Designing a minibinder against an ApaG domain

An exposed beta strand poses a mixed chemical problem. Its backbone needs hydrogen-bond partners in a precise geometry, while its side chains set greasy patches beside charged ones. The site here, on an ApaG domain from an unclassified Verrucomicrobiota bacterium, has such a strand, with glutamates around a hydrophobic stretch and polar groups nearby.

Target sequence: MPQKPQLLPGFTATLDRLVYDPERGAHLEKPHLFIYFITIHNKSDQALTVKGRKWVVREANGEVMILEGEGVVGSFPHLKPGEKFSYNSCHTTHGAAIAEGSYLGLTDLGEAVIAPIHSFELVPE

Starting binder, 79 residues: MLRIKIELIKGKFRIRIYKDDGKLLFSASRPYSFEEAVKLLKKLKKEIGNKNLKSAVISAMYKMMLNYGFSNVKATLII

Predicted structure:
């Protein structure tokens, strides 16, 4: 029963806040550190569990990072209709980049669903 | 251009490096701690000659450990 995850109206993710912190990044291999705050919303009529996430970060220099991880920051949130889950994370870059992300869910009925997040820029100031 | 596959499983990293035509340039014989992998990458940067190899892989490993250290995670880098 493997199948492509489907969009589920009301299962969405939003970027709440993006913070550029060059002082924390100064000691890293890539100096431009960005902290992003995300909320995953379940405004659908179905309960679901967030199973994982996929991120693609494309730097202006042509580098691409594709990251695929189980869960969200160490958990598998179970979201009833109307519930949400918020978290933050960070990413570092050599320069300007564009981030795209999505969250994989599984409804209690066993349907694979996906919530893309609107792409956003990582721009050092 | 290189394609690099990194897996974090039980706190250790497995690293494989390919050319863009699919040729395998390096495959880790065992899982590496973060510190062991840093030493390995210093050597591989010189041997393979890609200036961004070390920075890209270390940045990915750092993110994988900080945000996924008790979950399985994989990364693909194109550099």
């Amino acid at each position: 029963m493997p199948q492509k995850p489907q969009l589920l109206p009301g299962f969405t993710a939003t970027l709440d806040r993006l913070v550029y912190d060059p002082e924390r990044g100064a000691h890293l291999e890539k100096p431009h550190l960005f902290i992003y705050f995300i909320t995953i919303h379940n405004k659908s009529d179905q309960a679901l569990t967030v199973k994982g996430r996929k991120w693609v970060v494309r730097e202006a220099n042509g580098e691409v990072m594709i990251l695929e991880g189980e869960g969200v920051v160490g958990s598998f949130p179970h979201l009833k209709p109307g519930e949400k889950f918020s978290y933050n994370s960070c990413h570092t870059t050599h320069g300007a980049a564009i981030a795209e992300g999505s969250y994989l869910g599984l409804t209690d009925l066993g349907e694979a669903v996906i919530a893309p997040i609107h792409s956003f820029e990582l721009v050092p100031e | 251009m290189l394609r690099i596959k990194i897996e974090l499983i039980k706190g250790k990293f497995r690293i494989r490096i390919y050319k863009d035509d699919g040729k395998l340039l390096f495959s880790a014989s065992r899982p590496y701690s973060f510190e062991e992998a840093v030493k390995l990458l210093k050597k591989l940067k010189k041997e393979i000659g890609n200036k961004n190899l070390k920075s890209a892989v270390i940045s990915a490993m750092y993110k994988m450990m900080l945000n996924y250290g008790f979950s399985n995670v994989k990364a693909t880098l194109i550099i």

The binder lays its fourth strand along target V64 to E68 and rests its second helix against the neighboring surface. All structures and effects of edits here come from computation, not measurement. Each trial edits the parent, the best design so far, and residues belong to the binder unless marked as the target's.

Trial 1: what do K63S and Y68E do in the helix? Prediction: affinity is lower. K63 hydrogen-bonds to target Y36 and the backbone of target C90, and lies against target L67 and H91. Serine trades these for a hydrogen bond to target H91 and may be too short here, though E68, which only grazes the target, could share the blame.

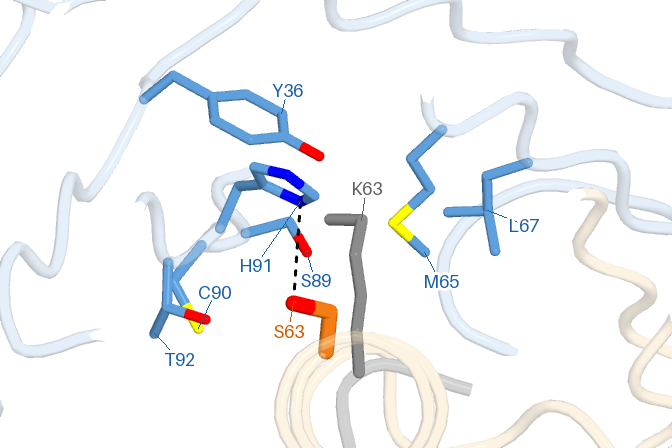
K63S near target Y36, C90 and H91, with the old side chain gray, the new one orange and target residues blue. The close-ups each come from a single predicted structure, whose polar contacts are dashed; the description keeps to bonds found in a majority of the models.

Trial 2: how about Y62F in the helix and L77W in the strand? Prediction: affinity is much lower. No reliable complex emerges. Y62 has no steady partner in the parent, while L77 rests on target M65, where tryptophan may be too bulky.

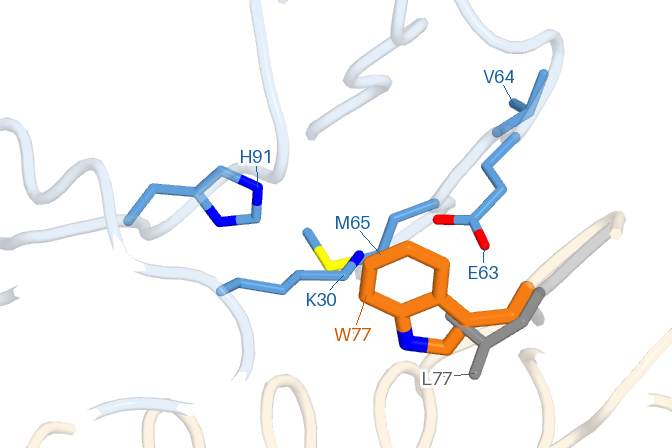
L77W beside target V64 and M65.

Trial 3: what follows from helix edit A60P and strand edit I79V? Prediction: the pair is computed to be strongly unfavorable. In the parent, A60 brushes target M65 and I79 meets target E63, but the variant cannot be placed with confidence. Proline lacks a backbone NH and plausibly disrupts the helix.

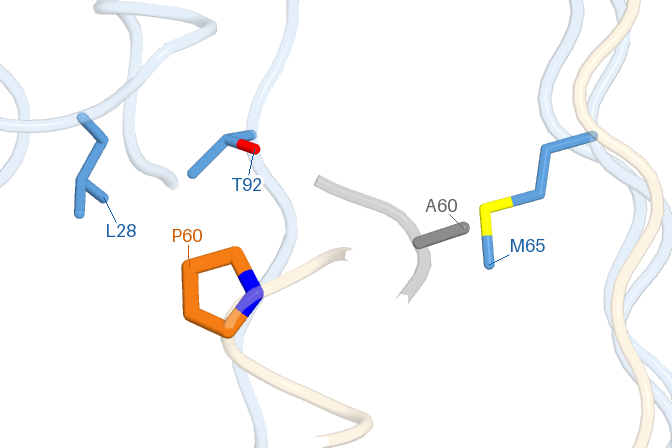
A60P overlaid on the parent's pose, near target L28, M65 and T92.

Trial 4: what if K63S comes with strand edit A75I? Prediction: affinity is lower. Isoleucine reaches target M65 and L67 better than alanine, but S63 loses the lysine's hydrogen bonds, and K74 loses its salt bridge to target E68. Serine is again a suspect, though not tested alone.

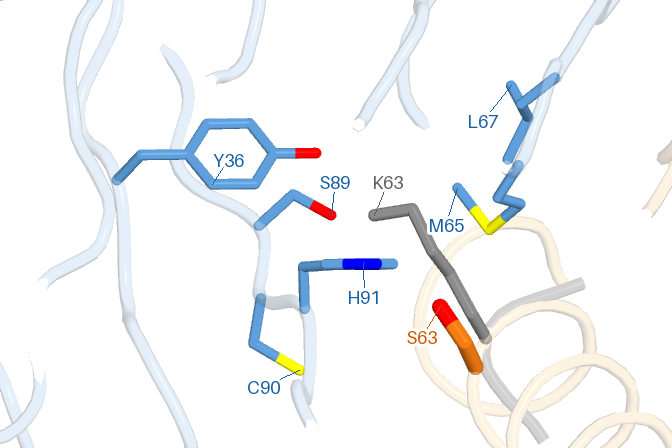
K63S among target Y36, L67, C90 and H91.

Trial 5: how do Y68F and L77E fare? Prediction: affinity is far lower. The binding mode becomes uncertain. Y68 has no steady contact to lose, so the likelier cost is a charge replacing the leucine against target M65.

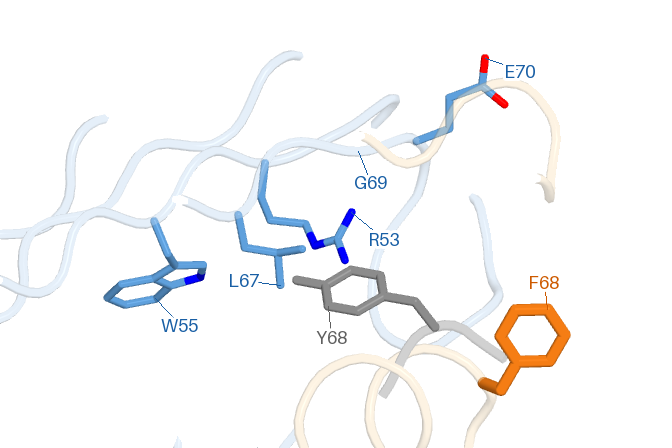
Y68F near target R53, W55 and G69.

Trial 6: what about N72K in the loop before the strand, and V73W at the strand's start? Prediction: the edits are computed to be unfavorable. K72 keeps the backbone hydrogen bond to target E70 and leans on that residue. W73 adds target R53 and E68 to the valine's partners, target L67 and G69. These added contacts do not explain the result.

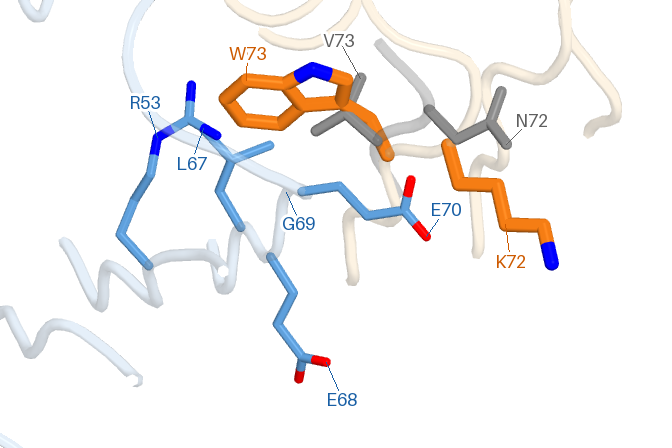
V73W and N72K with target R53 and L67 through E70.

Trial 7: what comes of helix edit I58V with N72S? Prediction: affinity is essentially unchanged, and the parent stays. Valine still touches target E29, and serine preserves the backbone bond to target E70, suggesting some tolerance for smaller side chains.

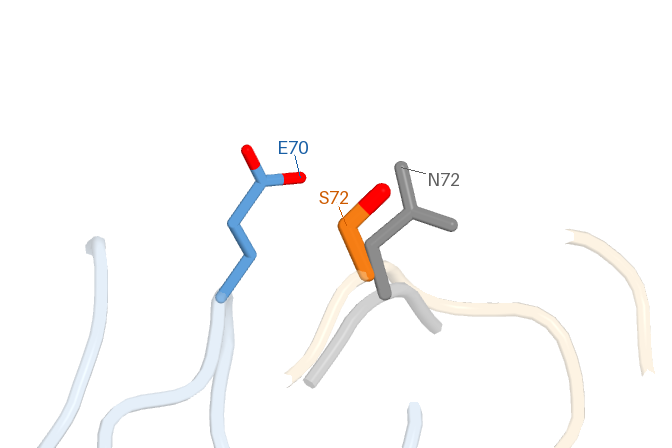
N72S beside target E70.

Trial 8: what do S59A and K63Q do in the helix? Prediction: affinity is higher, and both edits carry forward. Alanine keeps the serine's contact with target K30. Q63 gives up target Y36 but lies against target M65 and hydrogen-bonds to the target's H91 and T92 side chains and C90 and T92 backbone. Its amide both donates and accepts hydrogen bonds, which may suit this polar patch better than lysine's charge. L66 and N67 also engage target C90, while K54 loses a salt bridge to target E29.

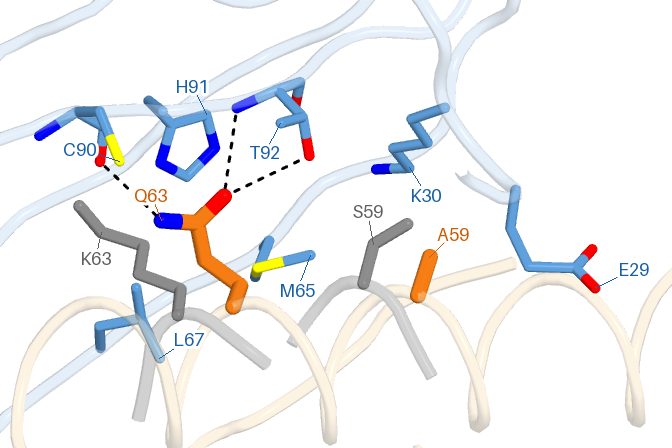
K63Q and S59A with target K30, M65 and C90 through T92.

Trial 9: how does the strand take A75K and I79Q? Prediction: affinity is much lower. The complex has no dependable arrangement. In the parent, A75 skims target I66 and L67, and I79 rests on target E63. A long, charged lysine may fit poorly by that hydrophobic stretch.

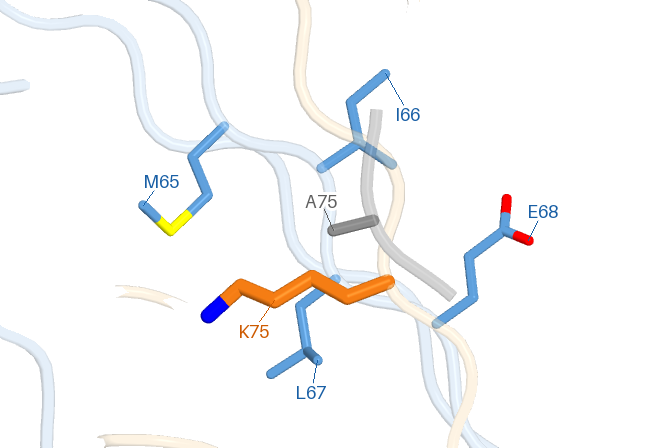
A75K beside target M65 through E68.

Trial 10: what happens with V73S, K74P and L77M, all in the strand? Prediction: the set is computed to be highly unfavorable. No trustworthy pose remains. The parent's V73 touches target G69, L77 touches target M65, and K74 pairs backbones with target E68. Proline probably disrupts that pairing, although its effect is not isolated.

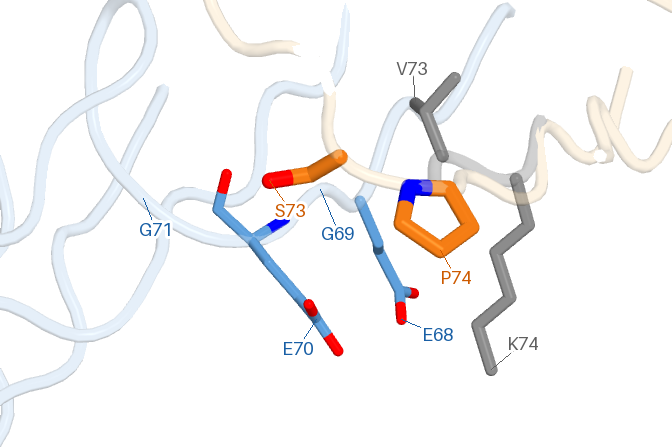
K74P and V73S overlaid on the parent's pose, along target E68 through G71.

Trial 11: what about Y62K with loop edits S71L and N72P? Prediction: the trio is computed to be favorable, and becomes the parent. Where Y62 and S71 lack steady contacts, K62 forms a salt bridge with target E29 and L71 settles on target G74. P72 rests on target E70 and restores a backbone bond that N72 no longer makes. Proline can still accept a hydrogen bond through its carbonyl, and may stiffen the loop.

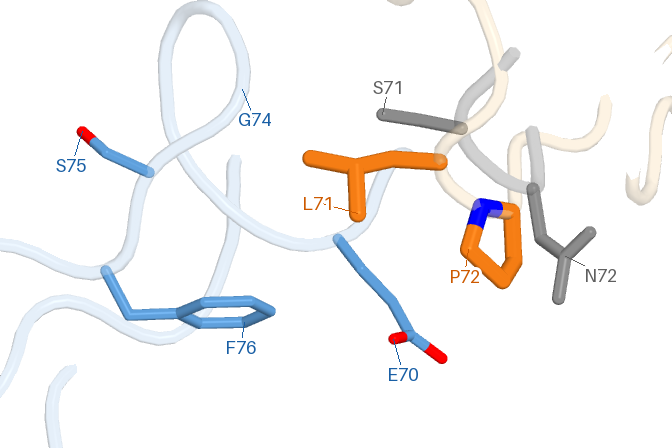
N72P and S71L near target E70, G74 and F76.

Trial 12: where do P72T and A75K lead? Prediction: affinity is far lower. The binder shifts, and T72 loses the proline's hold on target E70, although K75 presses on target L67. A75K also appears in trial 9, which suggests that losing proline is not the whole explanation.

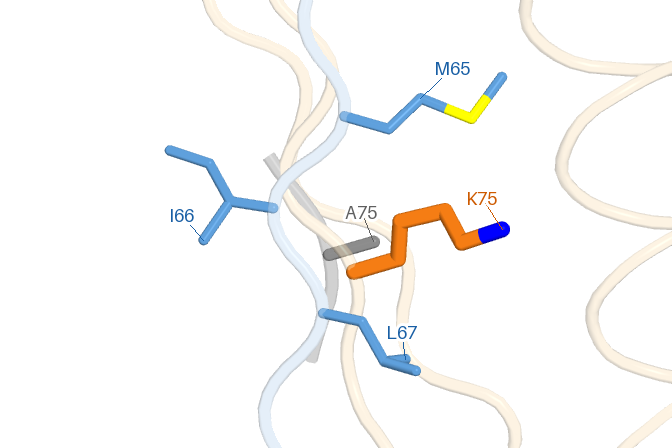
A75K with target M65, I66 and L67.

Trial 13: what is the effect of helix edit N67S with I79F? Prediction: affinity is about the same, so neither is kept. Serine drops the hydrogen bond to target S89 but retains those to target R53 and C90. Phenylalanine meets target E63 as isoleucine does.

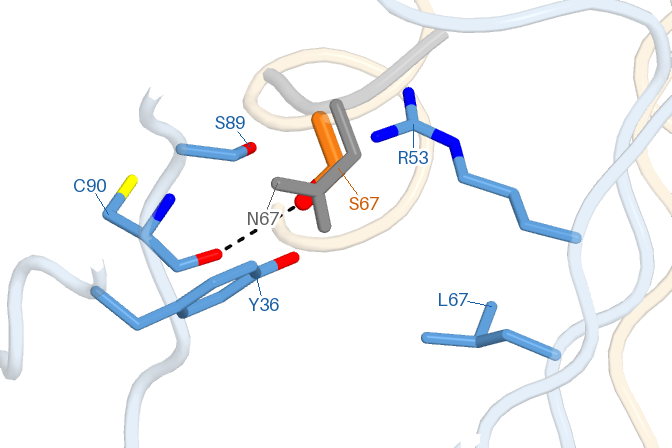
N67S near target R53, S89 and C90.

Trial 14: how does the helix respond to L66M and Y68S? Prediction: affinity is higher, and both edits join the parent. Methionine keeps the leucine's contact with target C90. Y68 by now lies against target R53 and G69, whereas serine only grazes the surface. The contacts offer no clear reason for the gain.

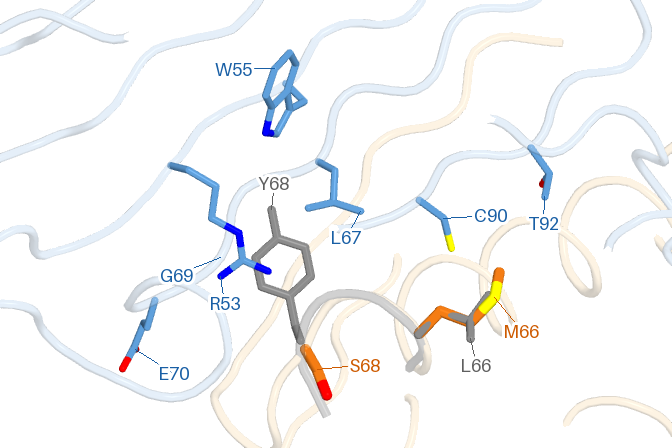
Y68S and L66M with target R53, G69 and C90.

Trial 15: what do helix edit M64Y and strand edit L77Y bring? Prediction: they are computed to be strongly unfavorable. Y64 makes fuller contact with target L67, and Y77 stays on target M65, but Q63 loses its contact with target M65 and its bond to target C90. The rings may crowd the helix out of position.

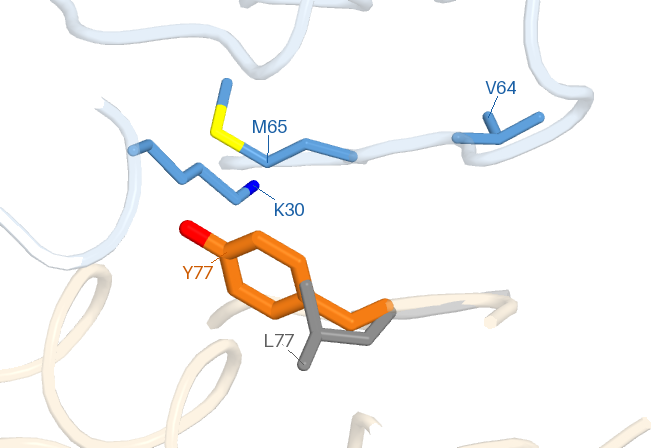
L77Y beside target K30, V64 and M65.

Trial 16: what about Q63S with strand edit T76V? Prediction: affinity is lower. Serine loses the glutamine's hydrogen bonds to target C90, H91 and T92, again suggesting insufficient reach. Valine keeps the backbone bond to target I66 but not the threonine's packing against it.

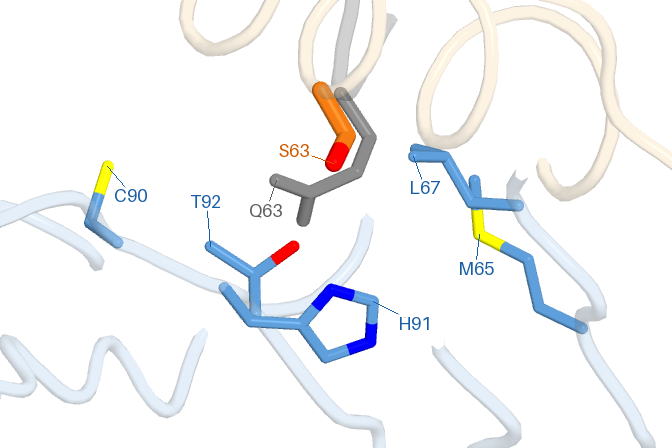
Q63S facing target C90, H91 and T92.

Trial 17: how do helix edits A59N and A60W fare with strand edit I78V? Prediction: affinity is much lower. N59 adds a hydrogen bond to target E29, W60 spreads over target M65 and H91, and V78 still holds target V64. However, I58 and K62 lose target E29, salt bridge included, so the larger side chains may displace useful contacts.

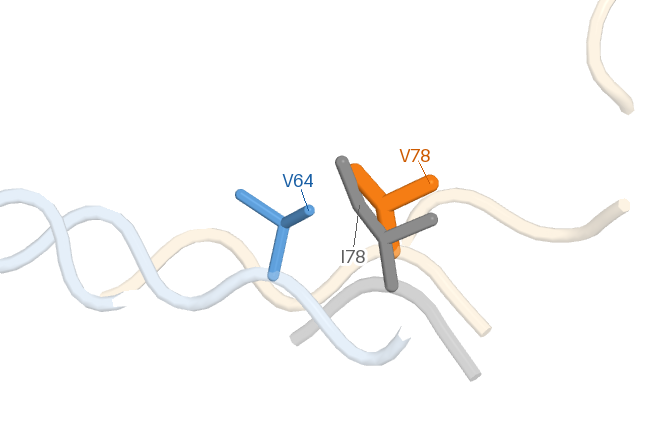
I78V beside target V64.

Trial 18: what results from M64V and I78A? Prediction: the pair is computed to be unfavorable. Valine loses the methionine's light touch on target L67. Alanine keeps the backbone bond to target V64 without the isoleucine's packing, and T76 stops resting on target I66. Backbone pairing seems to benefit from side-chain support.

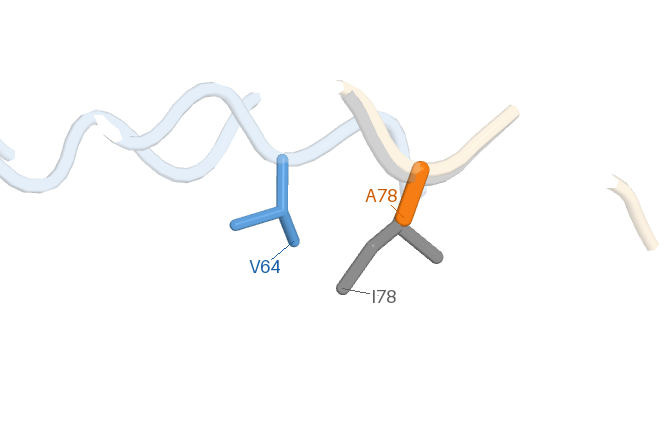
I78A beside target V64.

The best design is that of trial 14, carrying S59A, Y62K, K63Q, L66M, Y68S, S71L and N72P. Its predicted affinity is much higher than the starting binder's, and its interface is modelled with confidence.

Final sequence: MLRIKIELIKGKFRIRIYKDDGKLLFSASRPYSFEEAVKLLKKLKKEIGNKNLKSAVIAAMKQMMMNSGFLPVKATLII

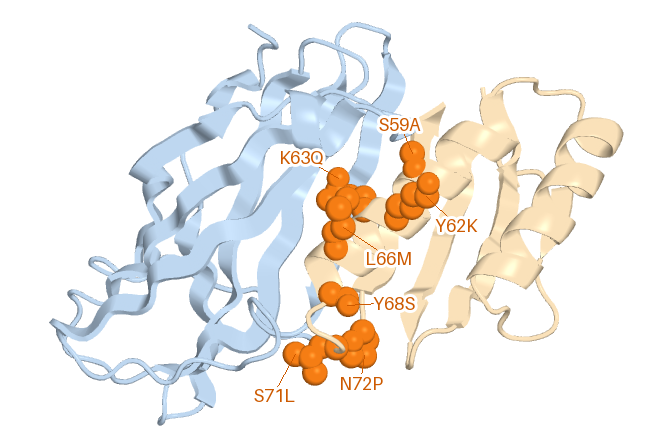
The final complex, with the target pale blue, the binder pale orange and side chains that differ from the start as orange spheres.

For this target, the predictions favor backbone pairing from binder positions 72, 74, 76 and 78 to target E70, E68, I66 and V64. Aliphatic side chains support it, with L77 on target M65, I78 on target V64, and L71 and P72 in the loop. On the helix, they favor glutamine at 63 for target C90 to T92, a positive charge at 62 for target E29, methionine at 66 and a small polar residue at 67 for target C90, and small residues at 59, 60 and 68.

Because the edits come in groups, these individual preferences remain inferences. The predictions disfavor designs with serine at 63, proline at 60 or 74, aromatic or acidic residues at 77, and added bulk at 60, 64, 73 or 75, even where that bulk creates new contacts.